# Redesigning a minibinder against a bacterial DUF1937 protein

The target is a bacterial DUF1937 domain-containing protein.

Target sequence: MESITLGGVTVVMANRTYVYVAGPYMGQKRLHDFRDYEEIDRNISRAREAAAFLANSNVPYFCPHLNSAHFEVITPNVKPEYWYQMDIELLKPASAILLLGGWEDSKGTLKEIEVARELHIPVFYPEERDELVEWWKEGFF

Starting binder sequence: SLSSREIMNRLKELKKIAGDNPRKQYKLLIAAILALFRAGNDVSAAKKKLLELMKKDPDVARMYQKISSFFKKEGGNVAALLDFVKKEIS

In silico complex, binder last:
Amino acid sequence: MESITLGGVTVVMANRTYVYVAGPYMGQKRLHDFRDYEEIDRNISRAREAAAFLANSNVPYFCPHLNSAHFEVITPNVKPEYWYQMDIELLKPASAILLLGGWEDSKGTLKEIEVARELHIPVFYPEERDELVEWWKEGFF
Amino acid sequence: SLSSREIMNRLKELKKIAGDNPRKQYKLLIAAILALFRAGNDVSAAKKKLLELMKKDPDVARMYQKISSFFKKEGGNVAALLDFVKKEIS
Repeated sequence: MESITLGGVTVVMANRTYVYVAGPYMGQKRLHDFRDYEEIDRNISRAREAAAFLANSNVPYFCPHLNSAHFEVITPNVKPEYWYQMDIELLKPASAILLLGGWEDSKGTLKEIEVARELHIPVFYPEERDELVEWWKEGFF
Repeated sequence: SLSSREIMNRLKELKKIAGDNPRKQYKLLIAAILALFRAGNDVSAAKKKLLELMKKDPDVARMYQKISSFFKKEGGNVAALLDFVKKEIS
């Protein structure tokens, strides 16, 4: 991996990857001892809208909601930890994280924010998605 | 437009011109971050360190403002940015 050191700071030639889309998935309520699949679908739809926004802006993305949409129904023996660990490994190489509405009430999303901050991955709140696109294209600070 | 490889090669040539002069090297650091980011690189670690330098040294902050303002006026033209900084360190 090629680099240059200037003024005691090393700048590495390494490609940006993608924006990681993060937000609630499972919802806050259960319906008759089952997951609220209508709320899950609404959360997937919100994530899809954000991913489409990024795609329309020529910003590459990874969206866990779209990768494993409704998989809890067809993979009943897979523990939630499997999905969390897989998603964290896909967050680590990301160049930014875009949060979806409802992120404040999602324990999984709050943990992803902690990881992003530890790794110095920029965090963009739902109302900041236009700023994310501008940042992705221009790079000013 | 310049590729990341071409930008890196130009920066290495400019580093030879700057020599051990800290002020010239800070100007190159700013150009490197702006140019490599524009070419699609992840410069987050270097950007964080530049921000720390700018907090400690107002002269570095002024360098950033001058160089970034030029880059904006030129529409993000990386070749123009590198030519500008070459003149600044020559």

The structures and binding outcomes here are all computed predictions, with no experimental measurements behind them.

Round 1. D42Y lowers predicted affinity, so the starting design remains the parent sequence. Tyrosine in this binder loop keeps the backbone hydrogen bond to target A14 and reaches W135, but gives up aspartate's hydrogen bond to target S95. The site may suit a small polar side chain better than a bulky ring.

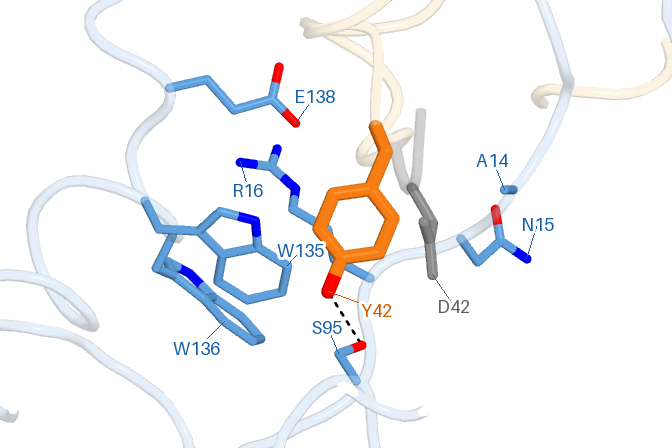
D42Y, with the old side chain in gray, the new one in orange, and target residues including A14, R16, S95 and W135 in blue. Here and below, any dashes link polar atoms that lie close in one sampled model; only those that persist from model to model count as bonds in the text.

Round 2. With N41Q in the same loop, the binder is predicted to hold the target about as before. Glutamine retains the hydrogen bond to the target's A14 backbone and adds one to N15, while binder S4 loses touch with target M13. The new bond brings no net gain, and N41 stays.

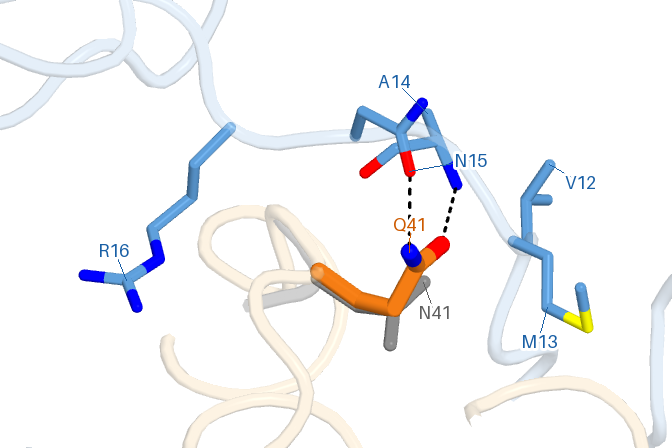
N41Q beside target M13, A14 and N15.

Round 3. The sequence containing N41S is also expected to bind about as tightly as the parent sequence, and is set aside. The shorter serine loses the hydrogen bond to target A14 and only grazes the stretch from M13 to R16, suggesting that asparagine's side-chain contacts are dispensable.

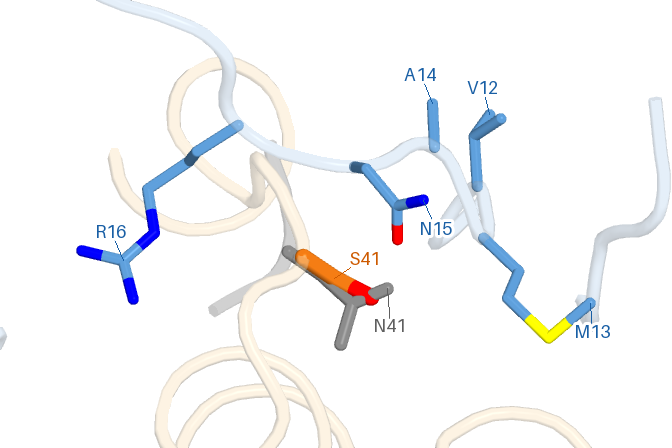
N41S along target residues V12 to R16.

Round 4. F37H and D42N together improve predicted affinity, and both join the parent sequence. In binder helix 2, phenylalanine rests against target R16, W135, E138 and G139. Histidine keeps most of that packing and adds hydrogen bonds to R16 and the backbone of W135, W136 and G139. Binder N42 preserves the backbone pairing with target A14 but drops the S95 bond. A ring that can satisfy polar backbone groups is a plausible source of the gain, though neither substitution is tested alone.

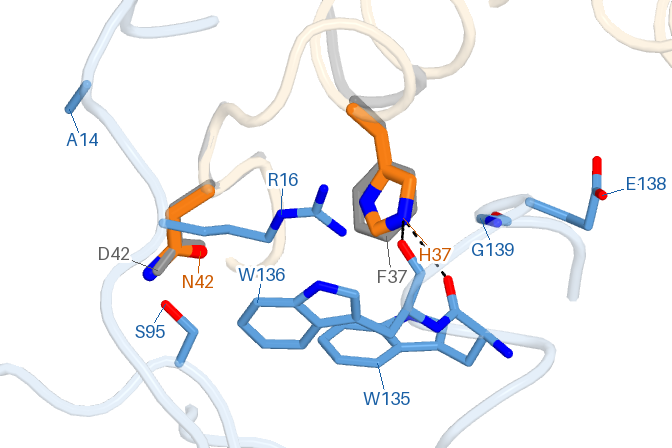
F37H and D42N among target A14, R16, S95, W135, W136 and G139.

Round 5. Once A46S is introduced, modelled binding is essentially unchanged. Serine in binder helix 3 sits against target V11 just as alanine does, and its hydroxyl finds no partner on the target. The parent sequence keeps A46.

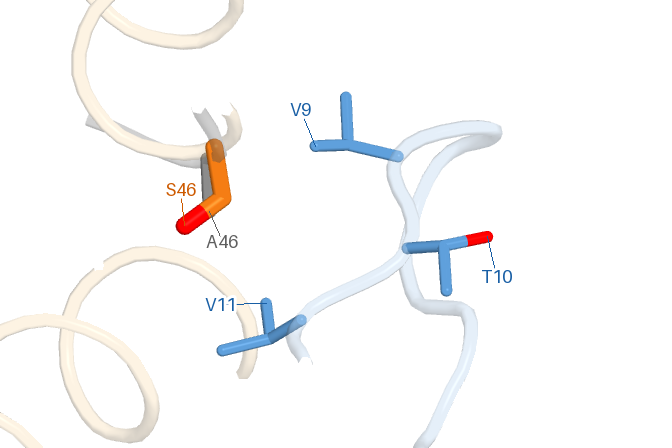
A46S facing target V9, T10 and V11.

Round 6. The sequence containing A46E is predicted to bind more loosely and is dropped. Glutamate extends beyond target V11 to touch V9 and hydrogen-bond to the V12 backbone, but binder H37 loses a bond to target R16 and binder N41 slips off target M13. Placing a long, charged side chain against valines probably costs more than the new bond returns.

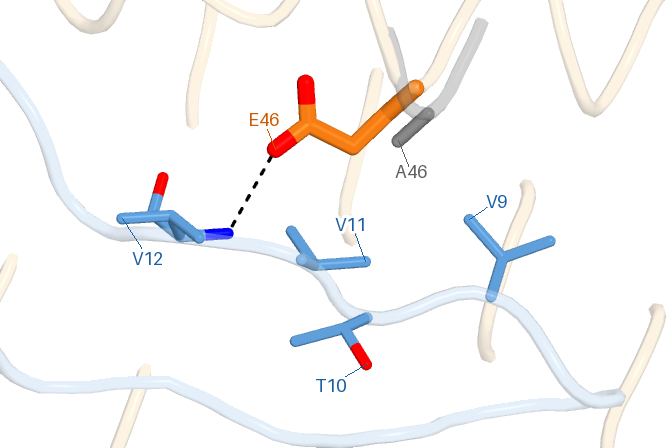
A46E facing target residues V9 to V12.

Round 7. Computed affinity falls with M8F and N41Y, and neither is kept. In binder helix 1, flexible methionine lies across target E2, S3, I4 and M13, whereas phenylalanine misses I4. Y41 loses the hydrogen bond to target A14, and the salt bridge from binder K12 to target E2 disappears. Round 3 tolerates losing that A14 bond, so poor ring fit is a likelier cause, at either position or both.

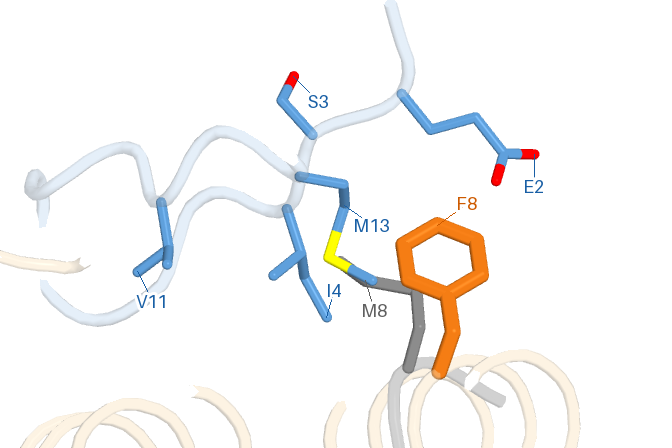
M8F near target E2, S3, I4 and M13.

Round 8. With L11Y and L29Y, the binder is predicted to bind far more loosely, so both leucines stay. Binder L11 only brushes target I4, while L29 in helix 2 nestles against target L6 and V9. The variant cannot be placed reliably on the target, leaving no new contacts to interpret. Crowding of this hydrophobic patch by larger, more polar side chains is one possibility.

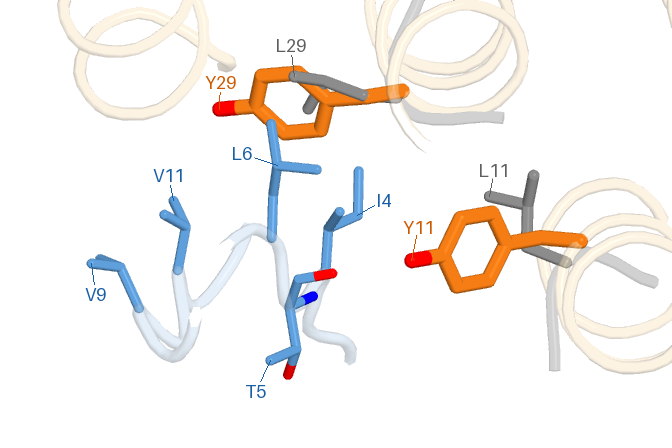
L11Y and L29Y near target I4, L6, V9 and V11.

Round 9. The sequence carrying L29I and H37Y binds far more weakly in the prediction and is discarded. Isoleucine still meets target L6 and V9 and adds G7. Tyrosine retains hydrogen bonds to target R16 and W136, but loses those to the W135 and G139 backbone, along with its own backbone bond to R16. Binder K48 also leaves target H120. The larger ring may fit poorly in histidine's site, although isoleucine could contribute too.

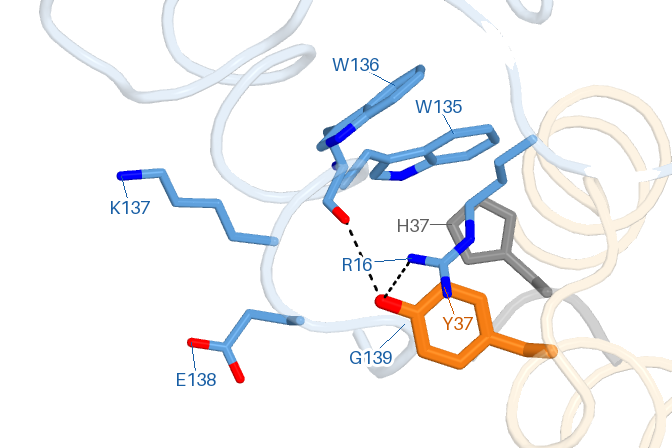
H37Y with target R16 and residues W135 to G139.

Round 10. Predicted affinity is about level for N41H with L51E, leaving the parent sequence in place. Histidine reproduces asparagine's contacts with target M13 and A14 and adds a hydrogen bond to N15. In binder helix 3, glutamate gives up leucine's contact with target F141 and finds no stable replacement. The two changes may each matter little, or they may cancel.

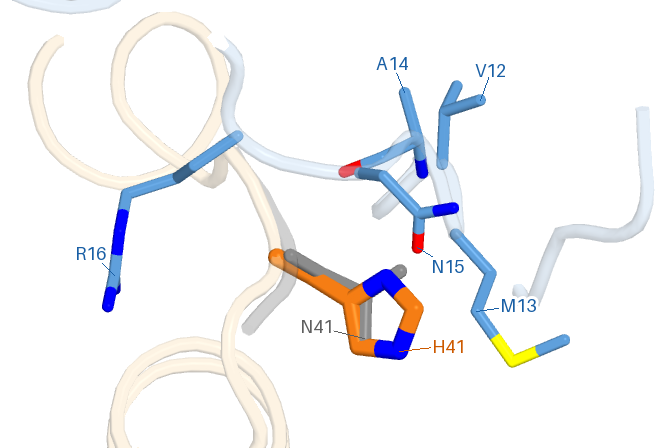
N41H next to target M13, A14 and N15.

Round 11. After R5E and S68A, the binder is expected to bind much as before, and neither is carried forward. Reversing the charge in binder helix 1 removes a salt bridge to target E2, while alanine in helix 4 touches target F140 as serine does. That salt bridge appears to contribute little.

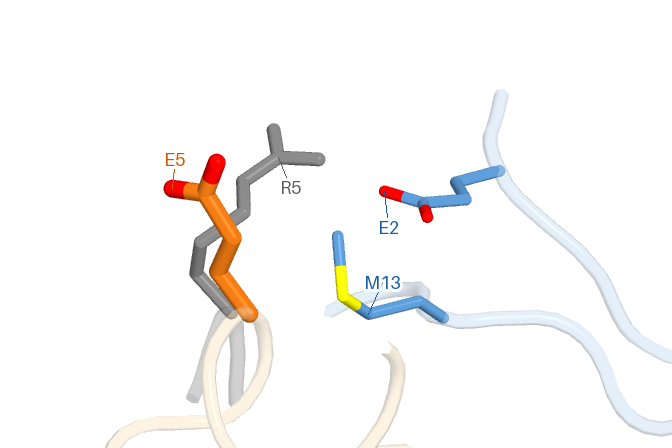
R5E near target E2 and M13.

Round 12. The sequence containing K47Q is predicted to bind more tightly and becomes the parent sequence. Like lysine, glutamine in binder helix 3 lies against target F141, but its neutral amide also hydrogen-bonds to W135. Nearby, binder H37 gains contact with target W136, the binder's N41 backbone bonds to target R16, and binder N42 bonds to target S95. Glutamine may help this whole region settle into place.

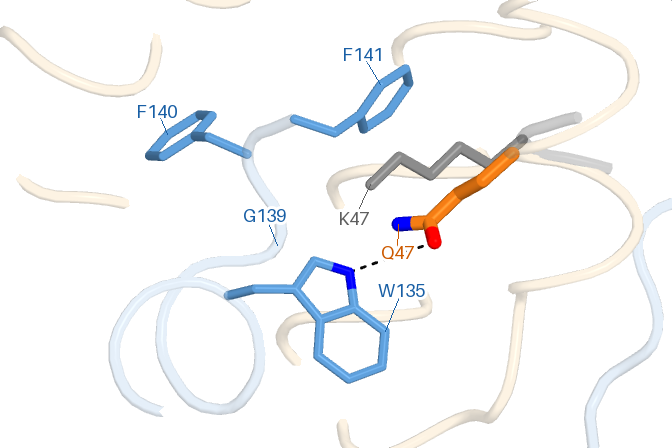
K47Q beside target W135, G139, F140 and F141.

Round 13. R5Q leaves computed affinity about the same and is not retained. A neutral hydrogen bond replaces the salt bridge to target E2. Together with round 11, this suggests that charge at binder position 5 matters little.

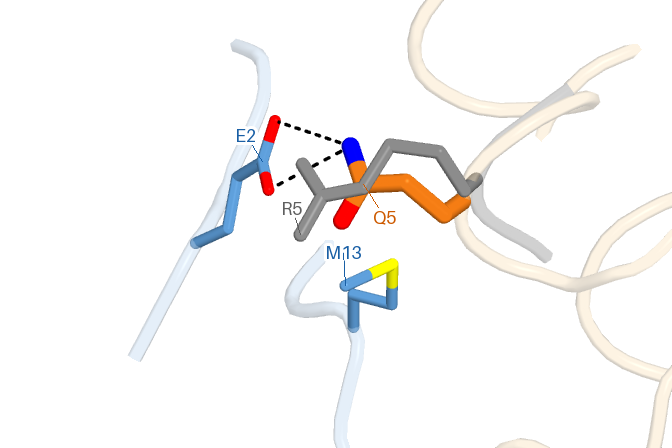
R5Q near target E2 and M13.

Round 14. With S4A and Y26H, the binder's predicted grip hardly changes, and the parent sequence stands. Binder S4 in helix 1 touches target M13, and binder Y26 in helix 2 leans on target G7. Both contacts fade with the smaller replacements, which suggests that they are peripheral.

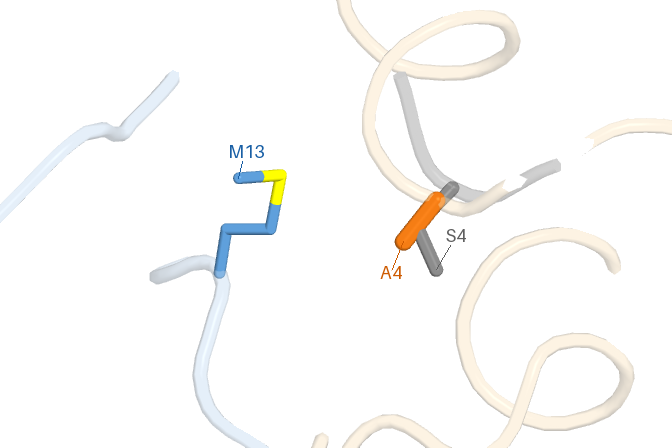
S4A beside target M13.

Round 15. The sequence combining A45V and K48A is expected to bind more tightly and takes over as the parent sequence. Both positions in binder helix 3 touch target H120 before and after the change. Valine offers more nonpolar surface, while alanine removes a long, charged side chain and its hydrogen bond to H120. Elsewhere, binder R38 gains packing against target E138, and binder H37 loses its bond to target G139. A snugger nonpolar fit around H120 could explain the gain, but the credit belongs to the pair.

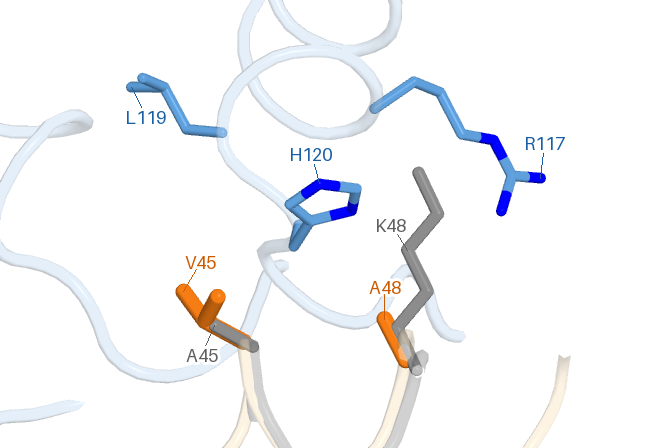
A45V and K48A near target R117, L119 and H120.

Round 16. Predicted affinity drops sharply with N42P, so N42 stays. Proline touches target A14, N15 and R16, but the backbone pairing with A14 and the hydrogen bond to S95 are gone. Neighboring binder N41 also loses its backbone bond to target R16. Aspartate, tyrosine and asparagine all preserve the A14 pairing, so proline's missing backbone NH is a likely cause, perhaps along with its rigidity.

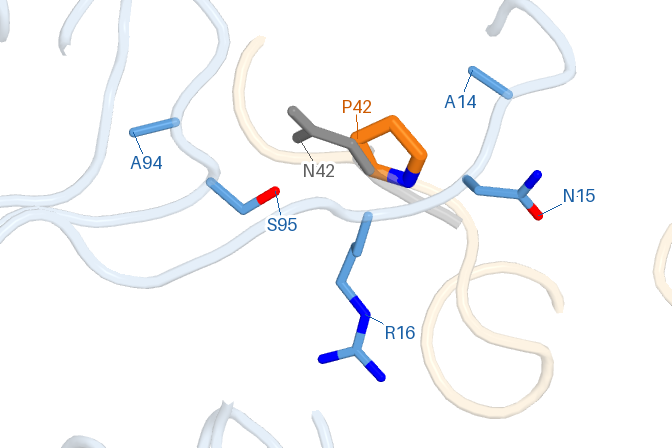
N42P among target A14, N15, R16 and S95.

Round 17. Once L28A and A46E are introduced, modelled binding weakens, and the pair is dropped. Alanine in binder helix 2 still reaches target L6, with less surface to offer than leucine. Glutamate again adds contact with target V9 and a bond to the V12 backbone, while binder N41 leaves target M13. This echoes A46E alone in round 6, so the effect of L28A remains unclear.

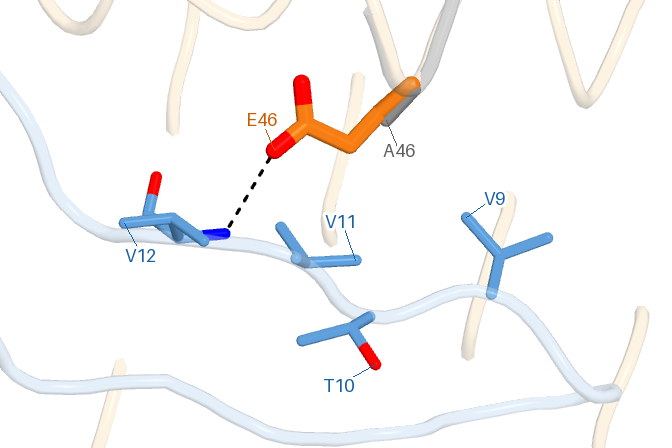
A46E alongside target V9, V11 and V12.

Round 18. The sequence containing K15H and H37Q is predicted to bind far more loosely and is not adopted. In binder helix 1, lysine spans target I4 and L6 and hydrogen-bonds to the T5 backbone, whereas histidine keeps only L6. Q37 still bonds to the target's W135 backbone and touches G139, but loses R16 and W136. Separate parts of the interface thin out at once, and either could account for the drop.

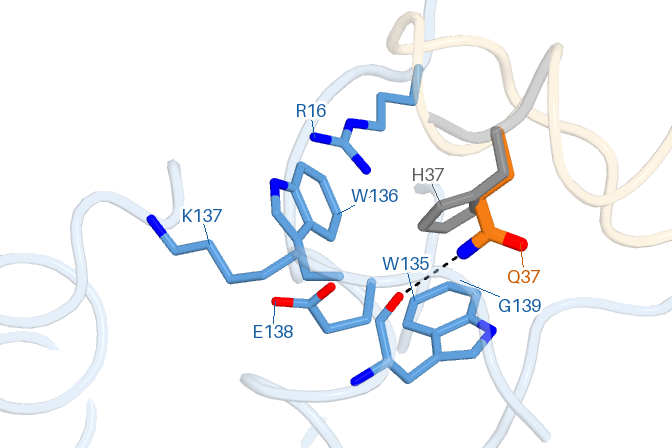
H37Q with target R16, W135, W136 and G139.

The best design overall comes from round 15. It carries F37H, D42N, A45V, K47Q and K48A, and is predicted to bind far better than the starting design, with a confidently modelled interface.

Final binder sequence: SLSSREIMNRLKELKKIAGDNPRKQYKLLIAAILALHRAGNNVSVAQAKLLELMKKDPDVARMYQKISSFFKKEGGNVAALLDFVKKEIS

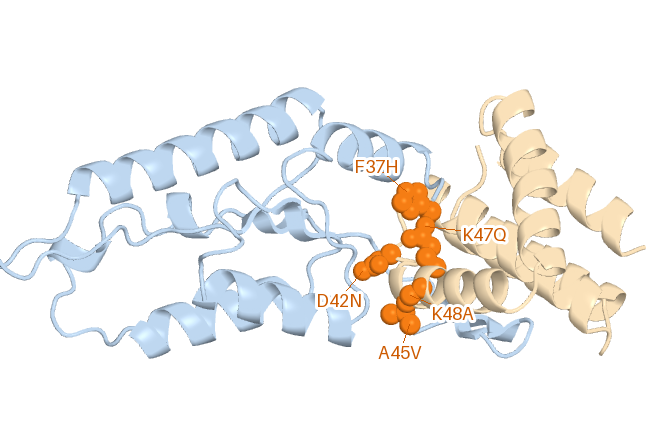
The whole final complex, with the target in pale blue, the binder in pale orange, and side chains that differ from the start as orange spheres.

What does this target want from a binder? Around target R16, S95 and W135, the predictions favor hydrogen-bonding side chains of modest size: histidine at binder position 37 together with asparagine at 42, and glutamine at 47. The backbone matters here too, with binder G40 and N42 pairing with target R16 and A14. Beside target H120, the favored combination is nonpolar, with valine at 45 and alanine at 48.

Along the target's N-terminal strands, the predictions favor keeping binder M8, K15, L28 and L29, whose aliphatic portions cover target I4, L6, V9 and M13, and a small residue at 46 against target V11. Binder L34, L50, Y64 and F71 provide hydrophobic packing against target F140 and F141, though no round tests them. Binder positions 4, 5, 26 and 41 appear more forgiving.

The predictions argue against proline or tyrosine at binder position 42 and glutamate at 46. Tyrosine or glutamine at 37, histidine at 15, and large aromatic rings at 8, 11, 29 or 41 also deserve caution, although that evidence comes only from paired substitutions.